Mutating a helical minibinder against a Flavobacterium thiosulfate sulfurtransferase

A protein surface crowded with charges poses a chemical problem. Its side chains are already well solvated, so a binder must repay the cost of displacing water while meeting acids and bases that lie close together. The site on this thiosulfate sulfurtransferase from Flavobacterium was such a surface, and the binder was a 75-residue helical protein. All structures and outcomes here came from a prediction model, and none was measured in an assay.

Target sequence: MKSKILFSTIFFFTLFFSYAQIKTVEVNAFAKEIKTTQKPQILDVRTPEEFAGGHIDNAANIDWQNENFVKNTEKLDKNKPVYVYCRSGKRSLKASEKLEELGFKKIYNLDGGYLQWNAESTKTAK

Starting binder sequence: QPLKEYGSAGEVIAEIERLRRFGEAATTEAEVDRFYDEADDLHDAIREQFSGADARELRERLAAVTADVFHRQQQ

Modelled complex:
Amino acid sequence: MKSKILFSTIFFFTLFFSYAQIKTVEVNAFAKEIKTTQKPQILDVRTPEEFAGGHIDNAANIDWQNENFVKNTEKLDKNKPVYVYCRSGKRSLKASEKLEELGFKKIYNLDGGYLQWNAESTKTAK
Amino acid sequence: QPLKEYGSAGEVIAEIERLRRFGEAATTEAEVDRFYDEADDLHDAIREQFSGADARELRERLAAVTADVFHRQQQ
């Protein structure tokens, strides 16, 4: 009886750590993944003000700093890739780690964030 | 990096006001990045160290500062 309880506790802890893959990728790889994914789940975890000032096309805004972040991610499909970004990559890495804990299987984090995305878009437009 | 510990809501309010002054004075991308990094760390500290009405007020104050600094940087 006692050994079964300890085994179950260890099993749950180990299982929690095994489940997901977070890939931090640079802008060109991030853009390529989105372009080649049908109906990609693009998640902007910046503030609503930042989002309104400009964002990646078709991104959903789910603010990492909002107390309801976890609840607000319930509409996402955990079995499909999610493409996460913020201003510079720091908040989105934290958000990616939370999504991993919530059972998301494939998570792509944008290195350099919207700053780098916008910088590359400006170069392309010229 | 361990989060800074705050002994009271008043200490957090003082830090929020310091962040406001820093963000309003920021003129370089590095300073703006540092503002957002420090604001995010303060959000984490509030989440971990405060609860109830105190936590809600502190989050609201910090969110207002972040919004005001963003709009200032947009001109």

In the starting model, the binder's second helix presented Asp33, Asp37, Asp40, Asp41 and Asp44 to the target's basic residues Arg87, Lys90, Arg91 and Lys94. On the same helix, Tyr36 lay against the target's Glu50 and Arg87, and His43 met its Gln65. The third helix faced acids: Arg56 and Arg59 paired with the target's Glu67, Ala67 rested on its Glu49, and Phe70 covered its Glu49 and Glu50. Each variant was made from the best design so far, called the template, and compared with it. All mutations were in the binder.

Variant 1. The interface after H43N/A67S was predicted to be far less stable. His43, on the second helix, had both packed against and hydrogen-bonded to the target's Gln65, while Ala67, on the third, had touched the target's Glu49. The variant could not be placed reliably on the target, so its contacts were unknown. Asparagine can form hydrogen bonds but lacks histidine's ring, which may have mattered, although the serine could also have contributed. The template was kept.

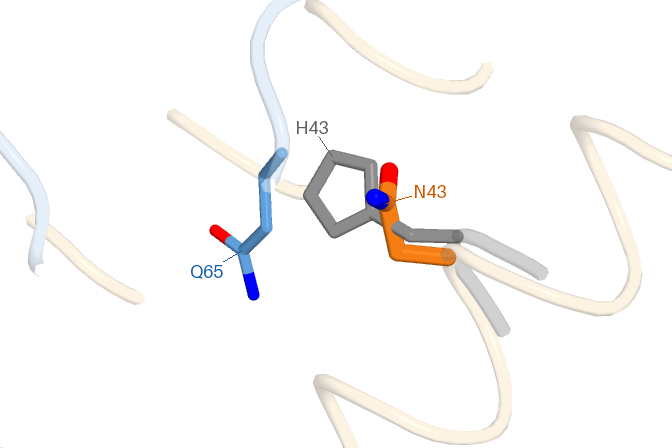
H43N beside the target's Gln65, with the old side chain in gray, the new one in orange and target residues in blue. These views use one predicted model apiece and draw its polar contacts as dashes; the discussion ignores those that don't recur across predictions.

Variant 2. For G10A/H43F, the model expected binding to rise. Phe43 gave up the histidine's hydrogen bond to the target's Gln65 but still lay against that loop residue. The bond was therefore dispensable, and a larger, less polar ring may have covered the glutamine better. Position 10, in the first helix, made no lasting contact with the target before or after, though alanine generally stabilizes a helix more than glycine does. The credit could not be divided, and both mutations entered the template.

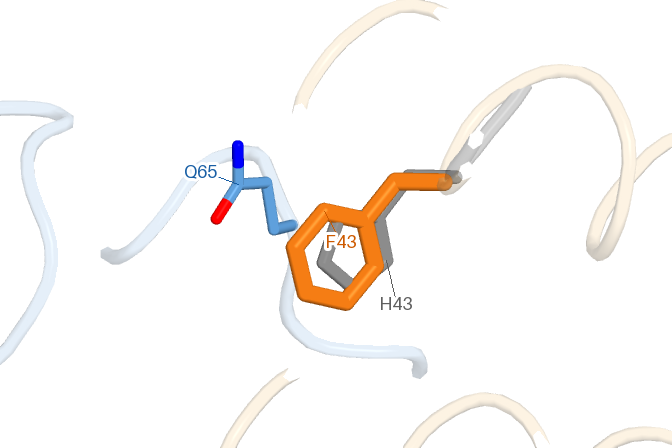
H43F next to the target's Gln65.

Variant 3. With D44E/R59L, the binder was predicted to bind the target much less readily. Asp44 had formed a salt bridge with the target's Lys94, whereas the longer Glu44 only grazed its Trp64. Leu59 could not reproduce the arginine's salt bridge to the target's Glu67 and hardly reached that residue. The binder's Asp40 and Arg47 also lost hydrogen bonds to the target's Gln65 and Trp64 backbone, respectively. New packing by the binder's Val32 and Tyr36 apparently did not repay these polar losses, and the variant was dropped.

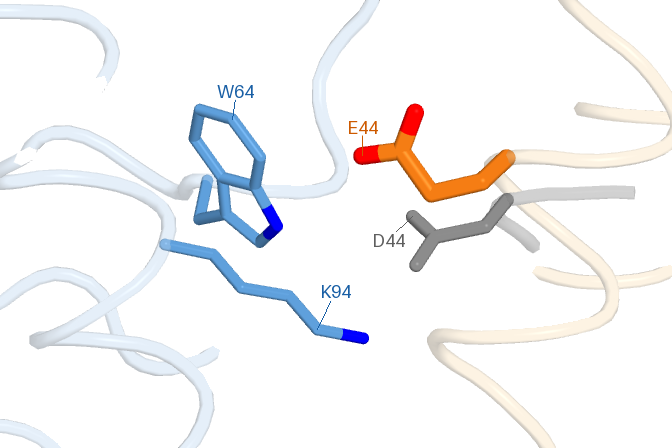
D44E with the target's Trp64 and Lys94.

Variant 4. Under D33I/D44T, interaction with the target was predicted to be strongly disfavoured. The two aspartates, at opposite ends of the second helix's acidic stretch, had paired with the target's Arg87 and Lys94. Both replacements were uncharged and branched at the beta carbon, a shape that helices accommodate less easily. No dependable complex emerged, so lost charge pairing and a weakened helix both remained possible causes. The template stood.

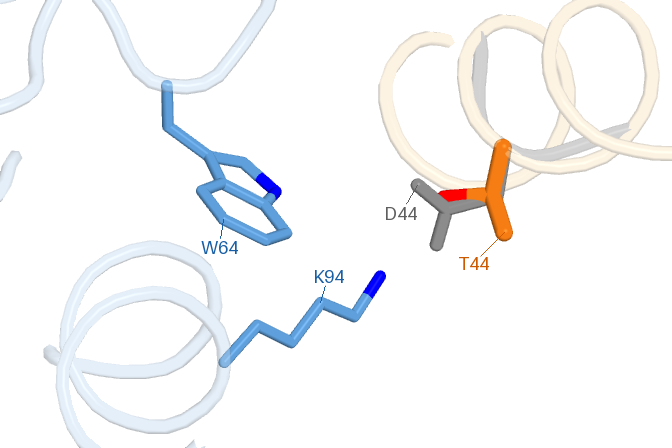
D44T, overlaid on the earlier design's pose, with the target's Trp64 and Lys94.

Variant 5. A67R/H71L left the binder about equally good in the prediction. On the third helix, Arg67 lay against the target's Glu49 as alanine had, without forming a salt bridge. Leu71 lost the contact that histidine had made with the same glutamate. Placing a positive charge beside an acid did not guarantee an ion pair, and neither mutation was adopted.

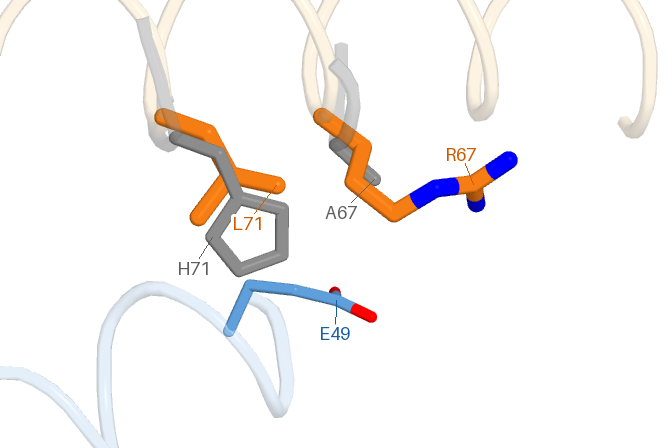
A67R/H71L near the target's Glu49.

Variant 6. When H71L was made alone, predicted binding held. The leucine again made no steady contact with the target's Glu49, so the histidine's contact seemed to be worth little. This also clarified the previous variant: since the leucine was roughly neutral, the arginine had probably been neutral too. The template remained unchanged.

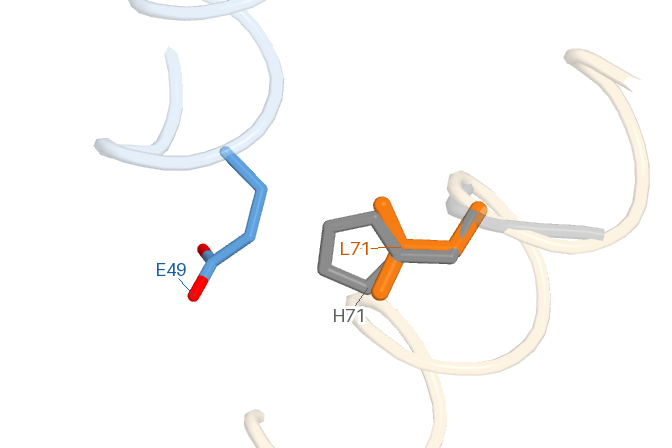
H71L near the target's Glu49.

Variant 7. The interface after R47Q/A67K was predicted to be more stable. Lys67 kept the packing against the target's Glu49 and added a salt bridge, which arginine had not done there. On the second helix, Gln47 gave up the arginine's hydrogen bond to the backbone of the target's Trp64 and only brushed that residue. The binder's aspartates also rearranged: Asp40 gained a salt bridge to the target's Arg91, while Asp40, Asp41 and Asp44 all lost theirs to its Lys94. The new pair with Glu49 was a plausible source of the gain, but neither mutation was tested alone. Both were carried forward.

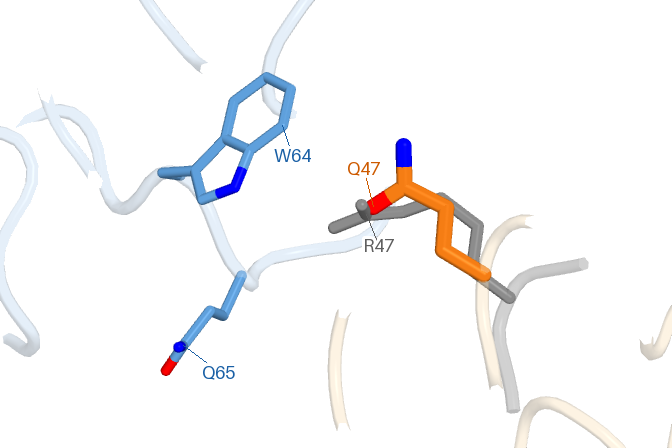
R47Q beside the target's Trp64 and Gln65.

Variant 8. For F43L, the model expected binding to fall sharply. Phe43 had lain against the target's Gln65, and with leucine there the model found no convincing arrangement of the complex. This single mutation showed that hydrophobicity was not enough at this position. Histidine and phenylalanine both offer a flat aromatic face, which probably suited the glutamine better than a branched aliphatic group did. Phe43 stayed.

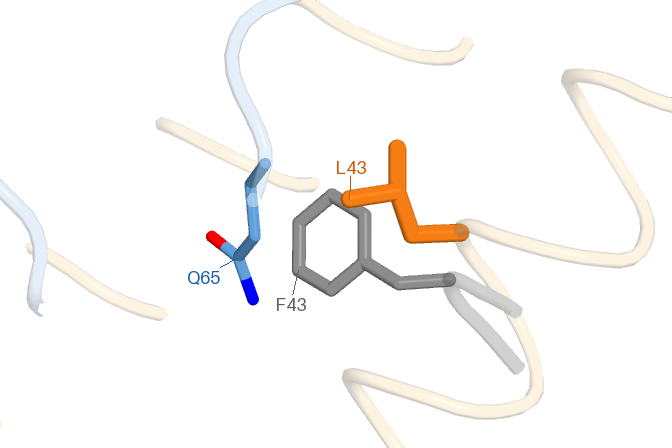
F43L next to the target's Gln65.

Variant 9. Carrying R56K/F70P, the binder was predicted to engage the target far less readily. Both mutations were in the third helix, where Arg56 had paired with the target's Glu67 and Phe70 had covered its Glu49 and Glu50. The variant's position on the target was too uncertain for contacts to be read. Lysine preserved the charge, whereas proline removed both a ring and the backbone NH needed for a helical hydrogen bond, making it the likelier cause. The variant was set aside.

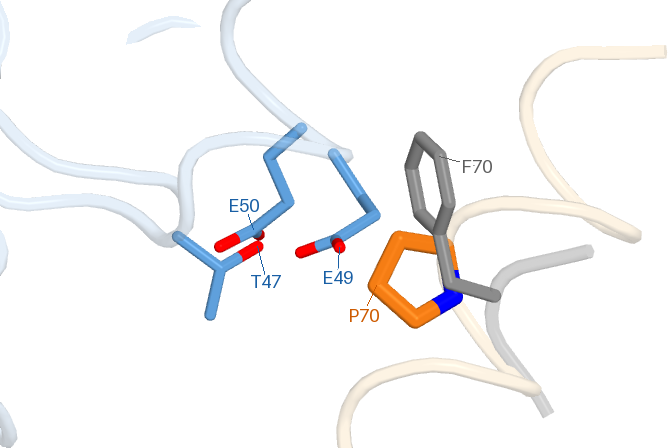
F70P with the target's Thr47, Glu49 and Glu50.

Variant 10. Under A39K, interaction with the target was predicted to be favoured. Ala39, on the second helix, had made no steady contact, but the long lysine reached the target's Gln65 and donated a hydrogen bond. The binder's Tyr36 also gained packing on the target's Glu50 and its Asp44 recovered the salt bridge to Lys94, while its Asp37 lost some packing on Lys90. Lys39 came close to the target's like-charged Arg91, a cost that the gains apparently outweighed. The mutation joined the template.

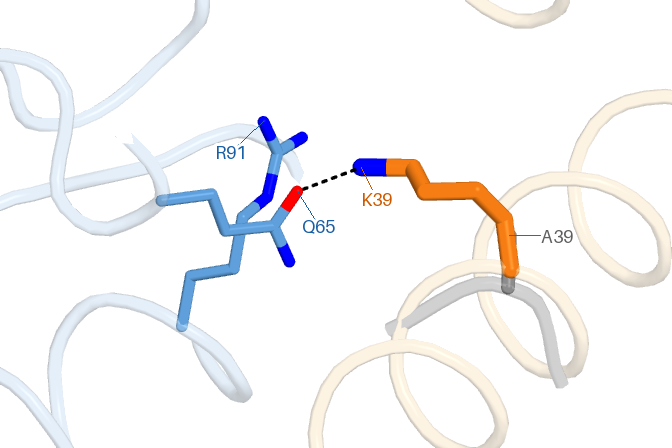
A39K with the target's Gln65 and Arg91.

Variant 11. K39S/F43E left the binder much weaker in the prediction. It replaced two second-helix residues that met the target's Gln65, one through a hydrogen bond and the other through packing. No reliable complex was obtained. Serine was probably too short to reach the glutamine, and glutamate offered a water-seeking charge in place of a ring. The result agreed with the earlier changes at both positions without separating their effects, and the template was retained.

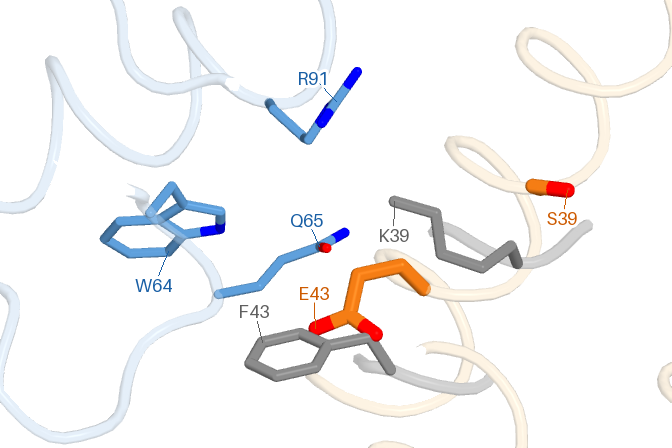
K39S/F43E with the target's Trp64, Gln65 and Arg91.

Variant 12. With R56K on its own, modelled binding held steady. In this template Arg56, on the third helix, only skimmed the target's Glu67, whereas Lys56 formed a salt bridge with it. The extra pair brought no clear gain, perhaps because water competed for it. Although the template had changed since variant 9, this tolerance of lysine supported the proline as the trouble there. The mutation was not kept.

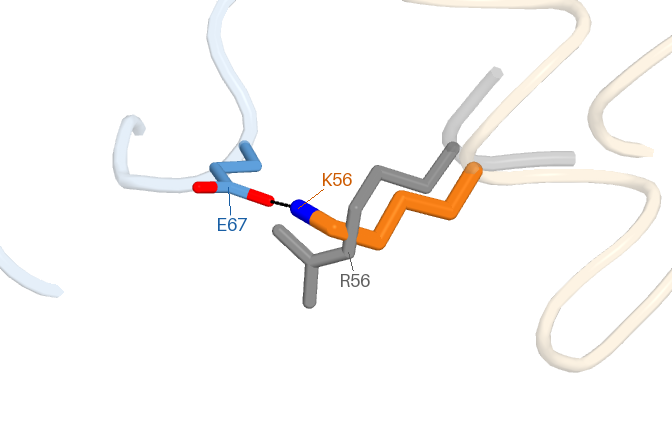
R56K beside the target's Glu67.

Variant 13. The interface after D33E/K67Y was predicted to be less stable. Glu33 kept the charge of aspartate but lost the salt bridge to the target's Arg87, resting against its Leu115 instead. Tyr67 still packed against the target's Glu49 but had no charge with which to pair. Either lost bridge could have explained the decline. As at position 44, a glutamate one methylene longer had failed to reproduce an aspartate's pairing. The template stood.

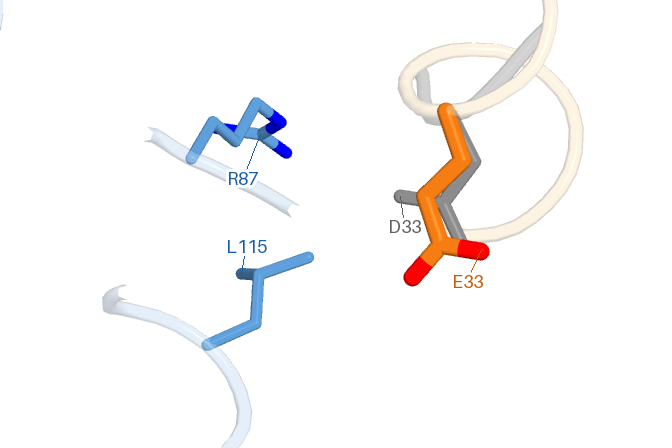
D33E with the target's Arg87 and Leu115.

Variant 14. For F70L, the model expected binding to fall. Leu70 lay against the target's Glu49 and Glu50 just as phenylalanine had, so the contact partners did not explain the difference. The broader ring may have covered the glutamates' methylene groups more fully. Phe70 was retained.

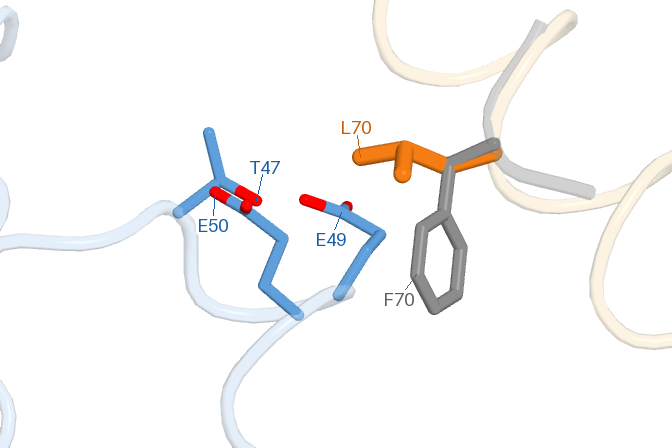
F70L with the target's Thr47, Glu49 and Glu50.

Variant 15. Bearing Y36I/K67Q, the binder was predicted to bind far less readily. Tyr36 had spanned the target's Glu50 and Arg87, but the shorter isoleucine reached only Arg87. Gln67 still touched the target's Glu49 without the salt bridge. Elsewhere, the binder's Asp37 lost its salt bridge and backbone hydrogen bond with the target's Lys90, and the binder's Glu60 came near the target's like-charged Glu67. These scattered changes suggested a shift in how the helices sat, which could not be assigned to either mutation. Neither was adopted.

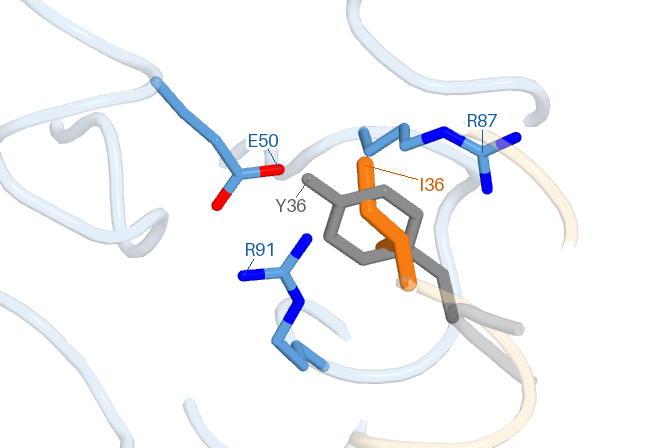
Y36I with the target's Glu50, Arg87 and Arg91.

Variant 16. Under R59E/F70L, interaction with the target was predicted to be heavily disfavoured. Leu70 again lay against the target's Glu49 and Glu50. Arg59 had made only glancing contact with the target's Glu67, and Glu59 made no lasting contact at all. Because F70L alone had cost less on the same template, the extra loss pointed to the charge reversal. Electrostatic forces act beyond direct contact, so an acid facing this acidic loop residue may have been repelled. The variant was discarded.

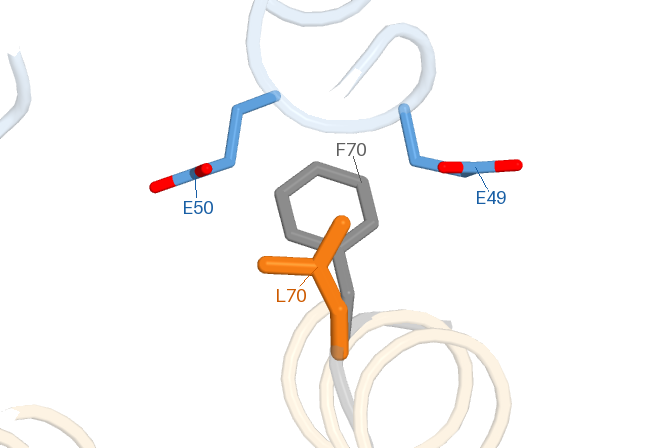
F70L, as part of R59E/F70L, with the target's Glu49 and Glu50.

Variant 17. A14D/E24Q left the binder about as good as before in the prediction. Both positions lay in the first helix, and neither made steady contact with the target before or after mutation. One negative charge was added and another removed, so the net charge was also unchanged. The template was kept.

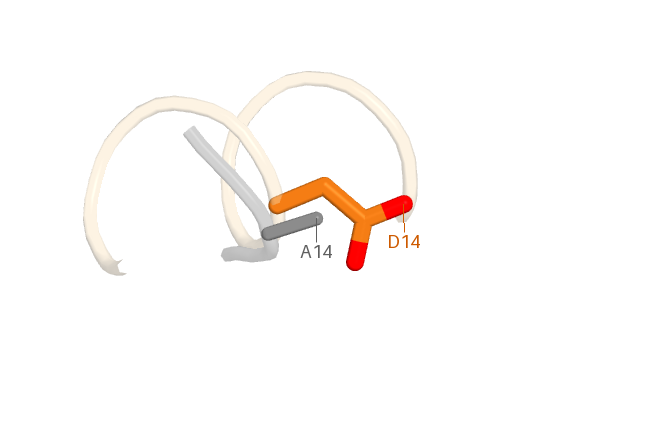
A14D, with no target residue close enough to be drawn.

The best design overall was variant 10, which carried G10A/A39K/H43F/R47Q/A67K. It was predicted to bind far better than the starting design, and its interface was modelled with confidence.

Final binder sequence: QPLKEYGSAAEVIAEIERLRRFGEAATTEAEVDRFYDEKDDLFDAIQEQFSGADARELRERLAAVTKDVFHRQQQ

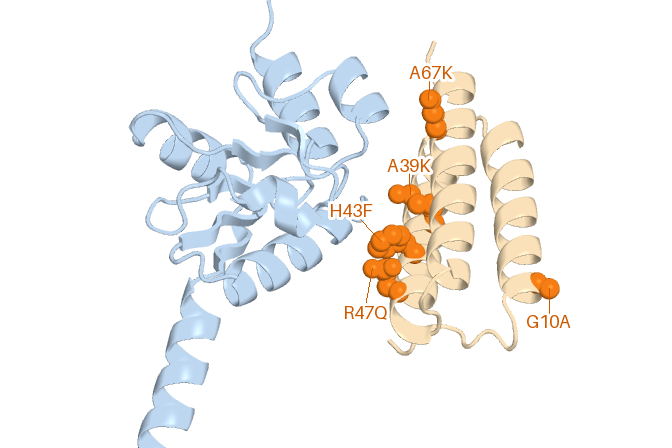
The whole final complex, with the target in pale blue, the binder in pale orange and the side chains that differ from the start as orange spheres.

For this target, the predictions favoured a second helix that met the basic patch with short acids. The binder's Asp33 paired with the target's Arg87, Asp37 and Asp41 with Lys90, Asp40 with Arg91, and Asp44 with Lys94. The target's Gln65 was best served by an aromatic ring at binder position 43 and a long hydrogen-bond donor, lysine, at 39, alongside a hydrogen bond from Asp40. Around the target's Glu49 and Glu50, the predictions favoured the binder's aromatic Tyr36 and Phe70, with Lys67 supplying a salt bridge. Binder positions 14, 24, 56 and 71 tolerated the substitutions tried in variants 6, 12 and 17.

The predictions argued most directly against leucine in place of the rings at 43 and 70, and against an acid at 59. From paired mutations, they also cautioned against lengthening or neutralizing Asp33 and Asp44, shortening Tyr36, removing the charge at 67, and putting proline in the third helix.